Student: The target is a 4Fe-4S ferredoxin iron-sulfur binding domain protein: MPKVLRADNMNKCLGCFTCMLTCAAVNHNNHNLAKSSIKVKTRGGLQSKFAATICVACKEPACAEACPTNALVKRPGGGVKLIEEKCIACEKCVSACIVGSIHMDYDRKIPIVCKHCGACVRMCPHNCLSMEEVSEQDDR

The starting binder is an antibody Fv: VH: EVQLVESGGGLVQPGGSLRLSCAASGFTFSDSHMNWVRQAPGKGLEWVSWISYSGSVIYYADSVKGRFTISRDNAKNSLSLQMNSLRDEDTAVYYCARDPTKEYYDKMGVWGQGTTVTVSS VL: DIQMTQSPSSVSASVGDRVTITCRASQGNPYGLAWYQQKPGKAPKFLIYAASNLQSGVPSRFSGSGSGTDFTLTISSLQPEDFATYYCLQGPRDSSTFGGGTKVEIK

Folding the sequences together gives this model.
Amino acid sequence: MPKVLRADNMNKCLGCFTCMLTCAAVNHNNHNLAKSSIKVKTRGGLQSKFAATICVACKEPACAEACPTNALVKRPGGGVKLIEEKCIACEKCVSACIVGSIHMDYDRKIPIVCKHCGACVRMCPHNCLSMEEVSEQDDR
Amino acid sequence: EVQLVESGGGLVQPGGSLRLSCAASGFTFSDSHMNWVRQAPGKGLEWVSWISYSGSVIYYADSVKGRFTISRDNAKNSLSLQMNSLRDEDTAVYYCARDPTKEYYDKMGVWGQGTTVTVSS
Amino acid sequence: DIQMTQSPSSVSASVGDRVTITCRASQGNPYGLAWYQQKPGKAPKFLIYAASNLQSGVPSRFSGSGSGTDFTLTISSLQPEDFATYYCLQGPRDSSTFGGGTKVEIK
Repeated sequence: MPKVLRADNMNKCLGCFTCMLTCAAVNHNNHNLAKSSIKVKTRGGLQSKFAATICVACKEPACAEACPTNALVKRPGGGVKLIEEKCIACEKCVSACIVGSIHMDYDRKIPIVCKHCGACVRMCPHNCLSMEEVSEQDDR
Repeated sequence: EVQLVESGGGLVQPGGSLRLSCAASGFTFSDSHMNWVRQAPGKGLEWVSWISYSGSVIYYADSVKGRFTISRDNAKNSLSLQMNSLRDEDTAVYYCARDPTKEYYDKMGVWGQGTTVTVSS
Repeated sequence: DIQMTQSPSSVSASVGDRVTITCRASQGNPYGLAWYQQKPGKAPKFLIYAASNLQSGVPSRFSGSGSGTDFTLTISSLQPEDFATYYCLQGPRDSSTFGGGTKVEIK
């Protein structure tokens, strides 16, 4: 069963940013928070809250459809996988994403796209994130 | 043979509406992104709008946002441009142009012959 | 939207001349600028993609070069069929922008 990242418990987040550091390290071999697919920000105020911007694993991803070189391909269960060697850094996928979850790695000239790998979930000490099983098959 | 044929042009008053159509043949329409491009008399080319092969992603030039609506019907092999709140500066020849999905740049290699829109009081 | 400045607006040249047309973009795109040719009363014809790659069927006297914000179309030896208006096109992100055009005239 394919799995997708969910951020349904961000009310538990204390802002350690381990999820972003882990995502950047595991998926981009980098310790820069700007390279993380997940973005966690505070909204500020008296009761500080953290919000996460994540890929929502679209079944028909607009980012893949807008990609002129097919560098973004659909993954089972939703969302996309990047084939880096096909990317031309046109940024059309950034503009096409319905939730604004894609941004560019300007050093490598590729989009930063969540792989739904679950590393951020395993490393969050406050259980803010989860991996949801999604079915591609519906028996009719 | 690959063909695009525009229709629906005509004379319209400022503030009026017009719907352009583009009929496609000779290729698998649902495998191509599509563009509208216009050219005012004596002027250069101006890109108007782009629609993805399924219709799920749409872009507009700033000059037409909120007034024009691009759409496609893949079952009928047709592309449409609904133009509302027309202005004198919308007077132009309107072309539809094919943008194939398997190439990584805006490669408008197939164009229609154009249909003329005149906005005049 | 990206702004494209194309120059010159027109050029008069004789058959056999070398003609050079330039486009300057308001921001860089090292991977893509296209060139189009348009003859009067006709739809545009695609010539060059990704700054320097000739479309199939385009004569080798046409060449493109450039990077960053500055791009050039060159016709090495102008032929009678090359008298036309030429446009550059760049379209990263959610838009596309043509240059203002360069009319190449005989004489």

How does it sit on the target?

Tutor: All structures and binding effects here are model predictions, so experiments might show something different. H: and L: mark heavy and light chain residues, target residues have no prefix, and numbering is sequential along each chain.

CDR-H2 surrounds the target's helical Glu65, with hydrogen bonds from H:Ser52, H:Ser54 and H:Ser56, while H:Val57 and H:Tyr59 rest against nearby helical residues. Tyrosines in CDR-H3 and CDR-L1 cover the loop residues Thr69, Ile88 and Ala89. CDR-L3 runs along Cys90 to Ser95, where L:Arg93 forms a salt bridge with Glu91.

Student: What does H:Ser56Ala/L:Ser96Glu do?

Tutor: It is predicted to strengthen binding and becomes the current lead. In CDR-L3, L:Ser96 has no stable partner, whereas the longer, negative glutamate forms a salt bridge with Lys92. H:Ala56 gives up a hydrogen bond to Glu65, and H:Tyr104 gains packing against Pro68. The charge pair plausibly outweighs the lost bond, though neither substitution is tested alone.

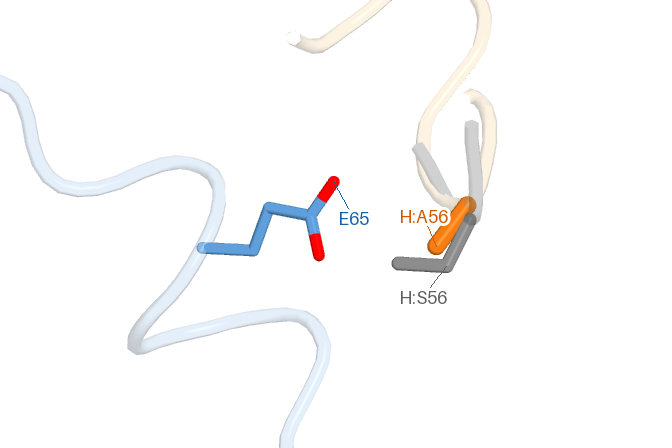
H:Ser56Ala beside Glu65, with the old side chain gray, the new one orange and the target blue. Throughout, dashed lines are the polar contacts of just the one model drawn; the description keeps to bonds found in a majority of the models.

Student: How about H:Ser52His/L:Glu96Ala?

Tutor: This mutant underperforms badly in silico and has no reliable bound structure. In the current lead, H:Ser52 fits against Glu65 and hydrogen-bonds to it. A histidine ring may crowd that spot, and alanine cannot keep the salt bridge to Lys92.

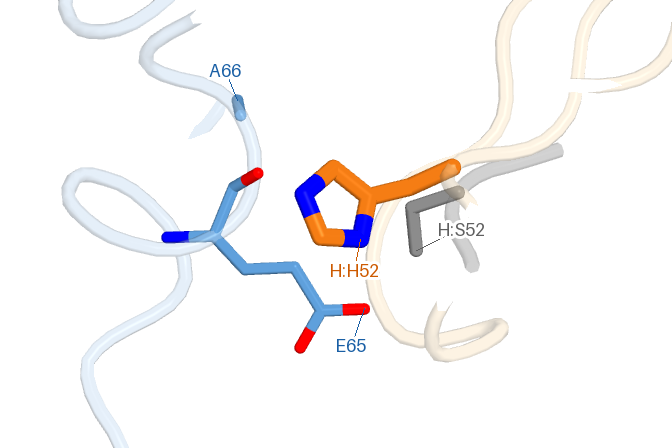
H:Ser52His overlaid on the earlier design's pose, near Glu65 and Ala66.

Student: And L:Pro92Leu/L:Asp94Thr?

Tutor: That pair is expected to hurt, so the current lead stays. Leucine packs against Cys90, which the proline only grazes, but threonine loses most of the aspartate's contact with Ser95. The exchange may be a poor one, or CDR-L3 may change shape unfavorably.

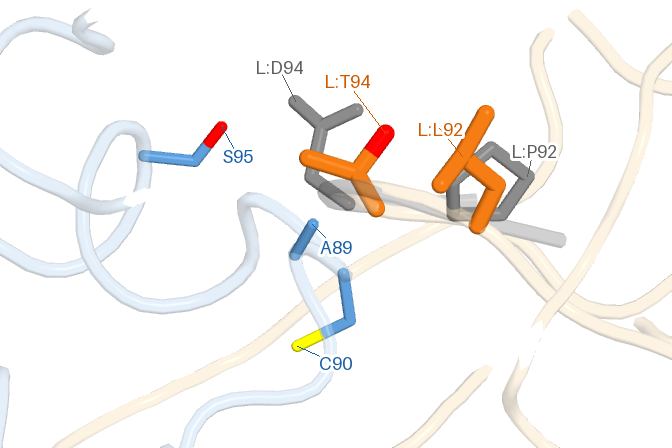
L:Pro92Leu/L:Asp94Thr with the target's Ala89, Cys90 and Ser95.

Student: What happens with L:Pro30Gly/L:Arg93Asp?

Tutor: Binding is predicted to weaken sharply, and the antibody cannot be placed with confidence. In the current lead, L:Pro30 of CDR-L1 lies against Ile88 and Cys90, while L:Arg93 pairs with Glu91 and makes backbone hydrogen bonds to Cys90 and Lys92. Aspartate probably repels Glu91, and glycine removes the proline's packing surface.

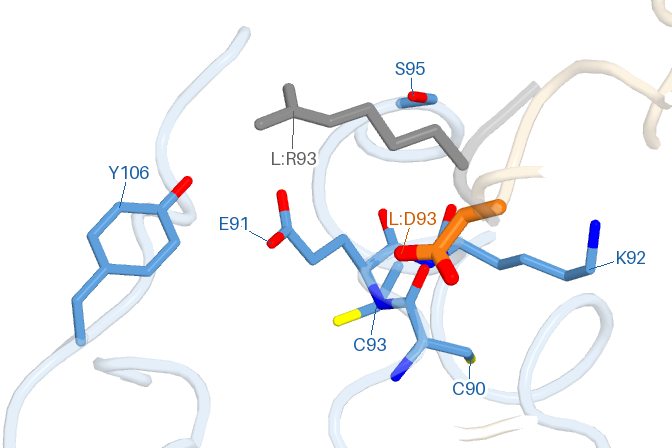
L:Arg93Asp superimposed on the earlier design's pose, near Cys90, Glu91 and Lys92.

Student: How does H:Ser52Arg/H:Tyr53His fare?

Tutor: It is expected to hurt a great deal. Both original residues press against Glu65, and the mutant has no trustworthy pose. Arginine might seem a natural partner for glutamate, but opposite charges help only if the side chain fits, and there may be too little room here.

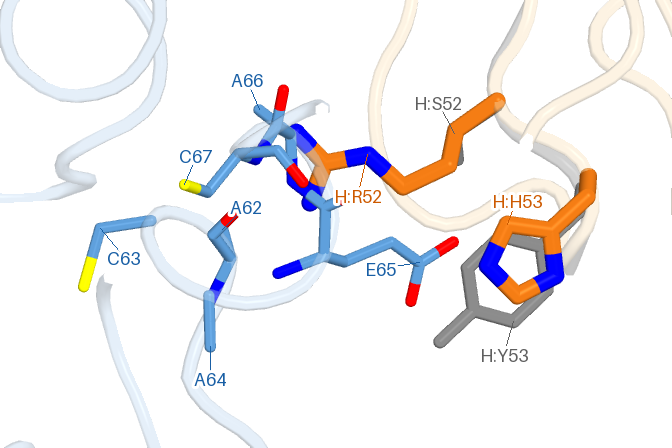
H:Ser52Arg/H:Tyr53His set on the earlier design's pose, beside target residues Ala62 to Cys67.

Student: What about H:Ser54Arg/H:Tyr104Gln?

Tutor: It underperforms by a wide margin in silico. H:Arg54 replaces the serine's side-chain hydrogen bond with salt bridges to Glu60 and Glu65. In CDR-H3, glutamine still touches Thr69 and bonds to its backbone, but loses the tyrosine's packing against Pro68 and Ile88. Elsewhere, H:Tyr105 gains Thr69 and L:Asp94 leaves Ser95. The new charge pairs may not repay the loss of aromatic cover over nonpolar residues.

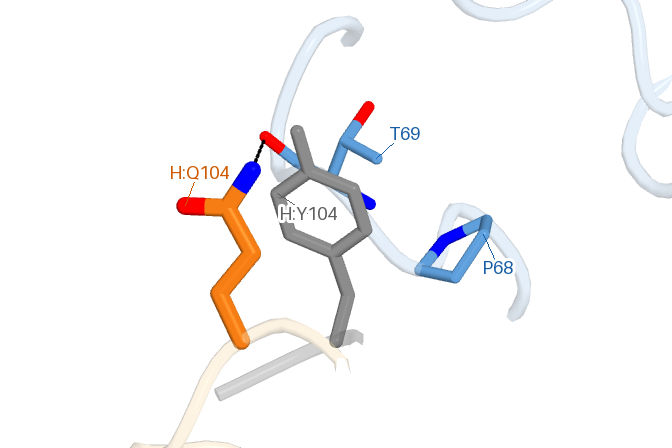
H:Tyr104Gln near Pro68 and Thr69, with the old binder overlaid on the new pose.

Student: And H:Tyr53Lys/L:Gly91Thr?

Tutor: This is predicted to weaken binding greatly, leaving the pose uncertain. Lysine removes the ring that lies against Glu65. L:Gly91 only brushes Lys92 in the current lead, but a branched threonine could strain CDR-L3. Either change could be responsible.

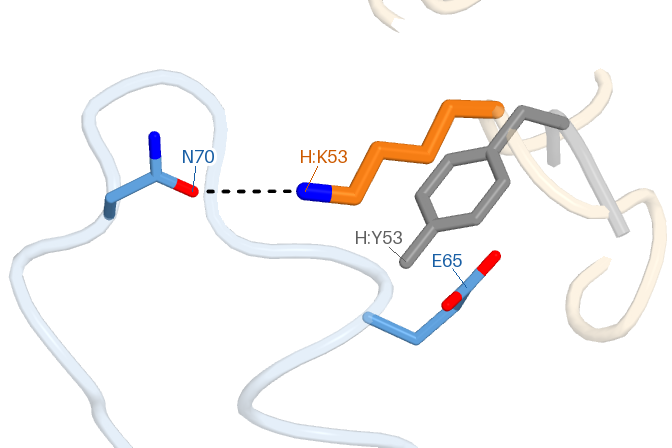
H:Tyr53Lys with the target's Glu65 and Asn70.

Student: What does L:Gly32Leu do by itself?

Tutor: It outperforms the current lead in silico and takes its place. Glycine makes no lasting contact from this CDR-L1 position, while leucine reaches Cys90. Nearby, L:Asn29 gains hydrogen bonds to the backbone of Ile88 and Ala89, although L:Tyr31 loses Cys90 and L:Asp94 loses Ser95. The hydrophobic side chain probably fills a gap and settles the loop against the target.

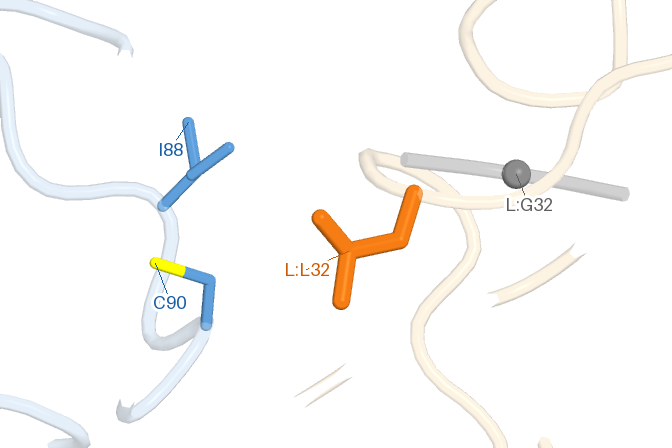
L:Gly32Leu beside the target's Ile88 and Cys90.

Student: How does H:Ala56Ser/L:Asn29Ser compare?

Tutor: It is expected to hurt. H:Ser56 recovers its hydrogen bond to Glu65 and L:Leu32 picks up Ile88, but L:Ser29 loses the asparagine's bonds to the backbone of Ile88 and Ala89. Serine seems too short to bridge that distance, and the gains apparently do not compensate.

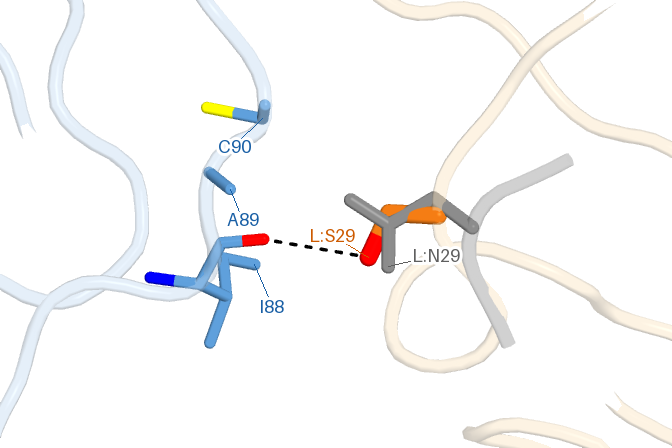
L:Asn29Ser with the target's Ile88, Ala89 and Cys90.

Student: What comes of L:Tyr31Asp/L:Arg93Ser?

Tutor: The mutant underperforms severely in silico, with no dependable placement. It removes both the aromatic ring against Ile88 and the positive charge facing Glu91. Aspartate is also likely to be a poor neighbor for isoleucine, since a charged group pays to shed water beside a nonpolar surface.

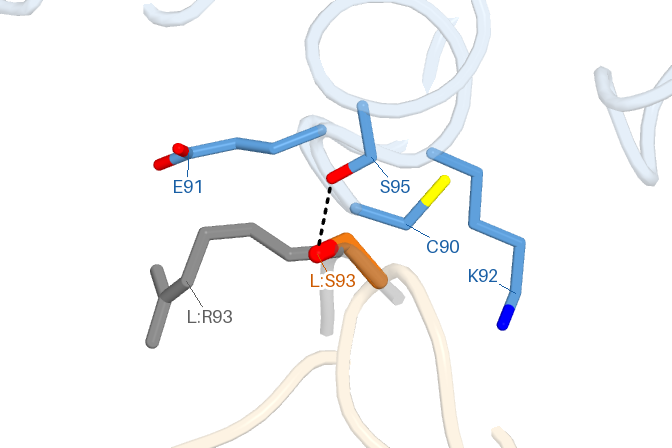
L:Arg93Ser near Cys90, Glu91, Lys92 and Ser95.

Student: And H:Tyr59Glu alone?

Tutor: It is predicted to weaken binding drastically. In the current lead, this CDR-H2 tyrosine lies against Ser95 and hydrogen-bonds to the backbone of Lys92 and Ala96. No convincing pose emerges with glutamate, which has neither a broad ring nor a hydroxyl to donate a hydrogen bond. Either feature may matter.

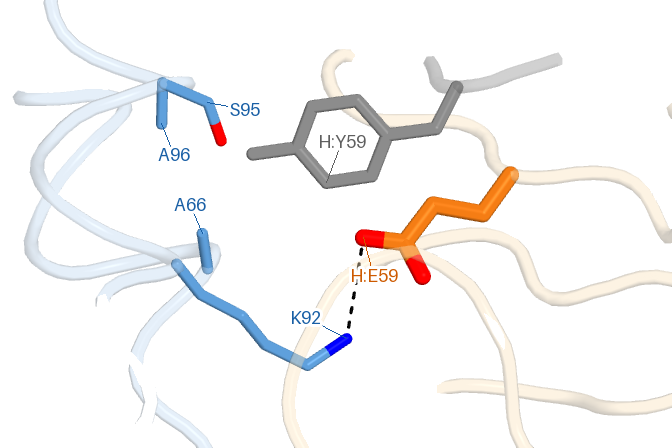
H:Tyr59Glu among Ala66, Lys92, Ser95 and Ala96.

Student: What is the prediction for H:Ser54Leu/H:Tyr104His?

Tutor: It underperforms in silico. Leucine keeps the backbone hydrogen bond to Glu65 but replaces the hydroxyl's bond with packing. H:Gly55 and H:Ala56 add backbone bonds to Glu65, and H:Val57 reaches Ala66. Histidine, like glutamine earlier, bonds to the backbone of Thr69 while losing Pro68 and Ile88. That shared loss suggests the tyrosine's packing matters, although both mutants also replace H:Ser54.

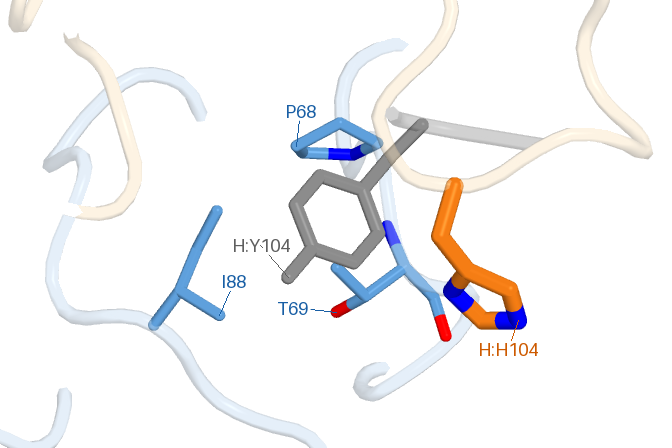
H:Tyr104His with the target's Pro68, Thr69 and Ile88.

Student: How about H:Val57Pro/L:Arg93Thr?

Tutor: Those substitutions are expected to hurt heavily, and the bound arrangement is unresolved. H:Val57 normally nestles against Ala62 and Ala96, and proline may distort its stretch of backbone. Threonine cannot reproduce the arginine's salt bridge to Glu91.

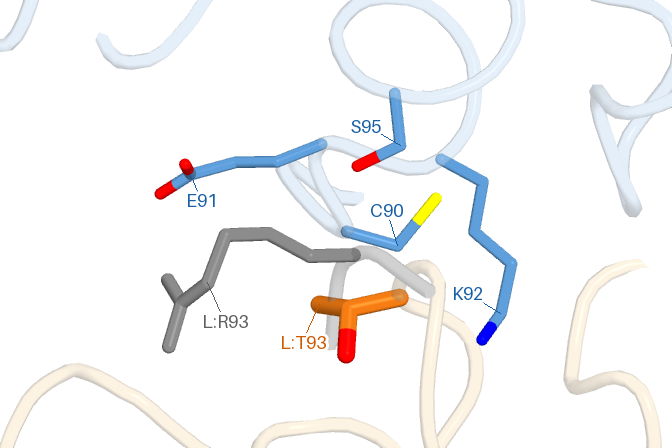
L:Arg93Thr overlaid on the earlier design's pose, near Cys90, Glu91 and Lys92.

Student: What does H:Tyr59Leu/L:Ser95Tyr do?

Tutor: It is predicted to weaken binding substantially, again without a credible pose. Leucine is hydrophobic but lacks the flat ring that meets Ser95 and the hydroxyl that can reach the target's backbone. L:Ser95 only skims Lys92, and a bulky tyrosine there might crowd CDR-L3.

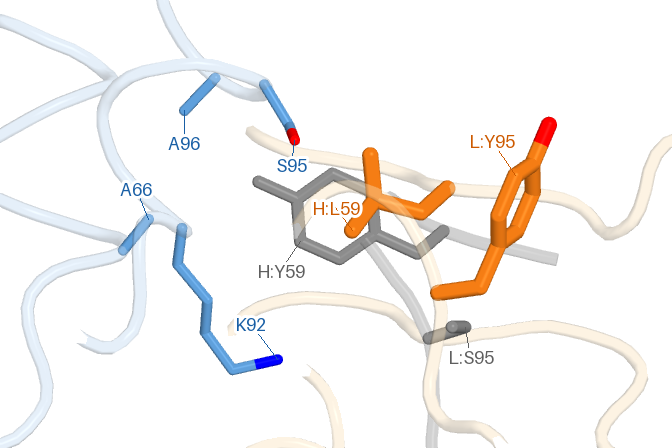
H:Tyr59Leu/L:Ser95Tyr with the target's Ala66, Lys92, Ser95 and Ala96.

Student: And H:Asp106Tyr/L:Pro92Gly?

Tutor: This pair is expected to help, and the mutant becomes the current lead. H:Asp106 in CDR-H3 has no consistent contact, whereas tyrosine hydrogen-bonds to Lys92. L:Pro92 hardly meets the target, whereas glycine bonds to Lys92 through its backbone. Longer reach and a freer loop may both contribute. Meanwhile H:Val57 gains Ala66, L:Leu32 shifts from Cys90 to Ile88, and the bonds from H:Tyr59 to Ala96 and L:Asn29 to Ala89 disappear.

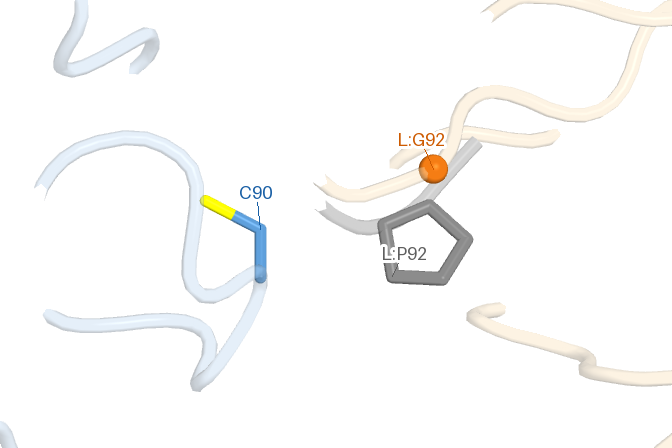
L:Pro92Gly beside the target's Cys90.

Student: What about H:Ser52His on its own?

Tutor: It underperforms the current lead greatly in silico and yields no reliable pose. L:Glu96 is retained this time, so histidine alone is enough to do the damage. The serine's close, hydrogen-bonded fit against Glu65 probably leaves no space for a large side chain, which also agrees with the arginine mutant.

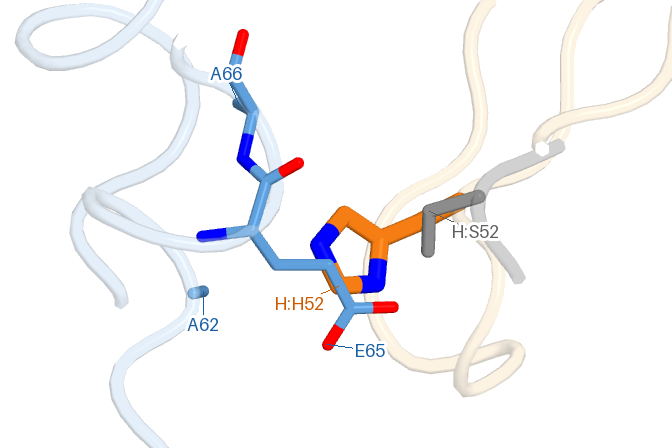
H:Ser52His placed on the earlier design's pose, near Ala62, Glu65 and Ala66.

Student: Which design is best overall?

Tutor: The one carrying H:Ser56Ala/H:Asp106Tyr/L:Gly32Leu/L:Pro92Gly/L:Ser96Glu. It far outperforms the starting design in silico, and its interface is confidently predicted. Its sequence is: VH: EVQLVESGGGLVQPGGSLRLSCAASGFTFSDSHMNWVRQAPGKGLEWVSWISYSGAVIYYADSVKGRFTISRDNAKNSLSLQMNSLRDEDTAVYYCARDPTKEYYYKMGVWGQGTTVTVSS VL: DIQMTQSPSSVSASVGDRVTITCRASQGNPYLLAWYQQKPGKAPKFLIYAASNLQSGVPSRFSGSGSGTDFTLTISSLQPEDFATYYCLQGGRDSETFGGGTKVEIK

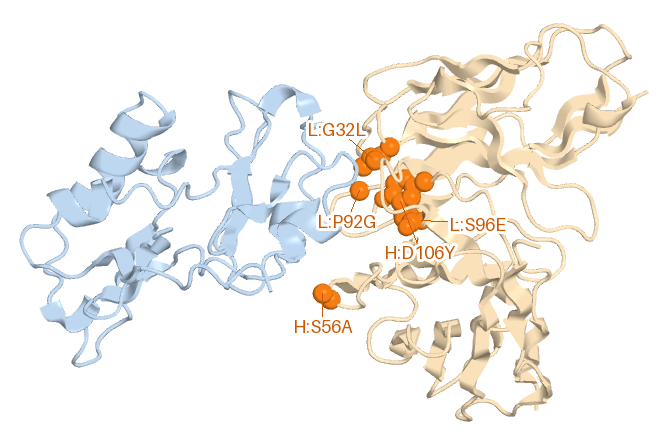
The final complex, with the target pale blue, the binder pale orange and the side chains that differ from the start as orange spheres.

Student: So what does this target want from a binder?

Tutor: Around Glu65, the predictions favor small hydrogen-bond donors at H:Ser52 and H:Ser54, flanked by the ring of H:Tyr53, while H:Ala56 can do without a hydroxyl. Nearby they favor compact, nonpolar H:Val57 against the helical alanines and aromatic H:Tyr59 against Ser95.

Over Pro68, Thr69 and Ile88, they favor aromatic or hydrophobic cover from H:Tyr104, H:Tyr105, L:Tyr31 and L:Leu32, with L:Asn29 reaching the target's backbone. Glu91 is best matched by positive L:Arg93, and Lys92 by hydrogen bonds from H:Tyr106 and the backbone of L:Gly92. L:Glu96 is carried forward, although its salt bridge is not among the final contacts.

The predictions argue most directly against histidine in place of H:Ser52 and glutamate in place of H:Tyr59. Replacing L:Arg93 or H:Tyr104 also looks costly, though that evidence comes only from paired substitutions. More generally, they discourage giving up a close fit or aromatic packing merely to add a charge pair.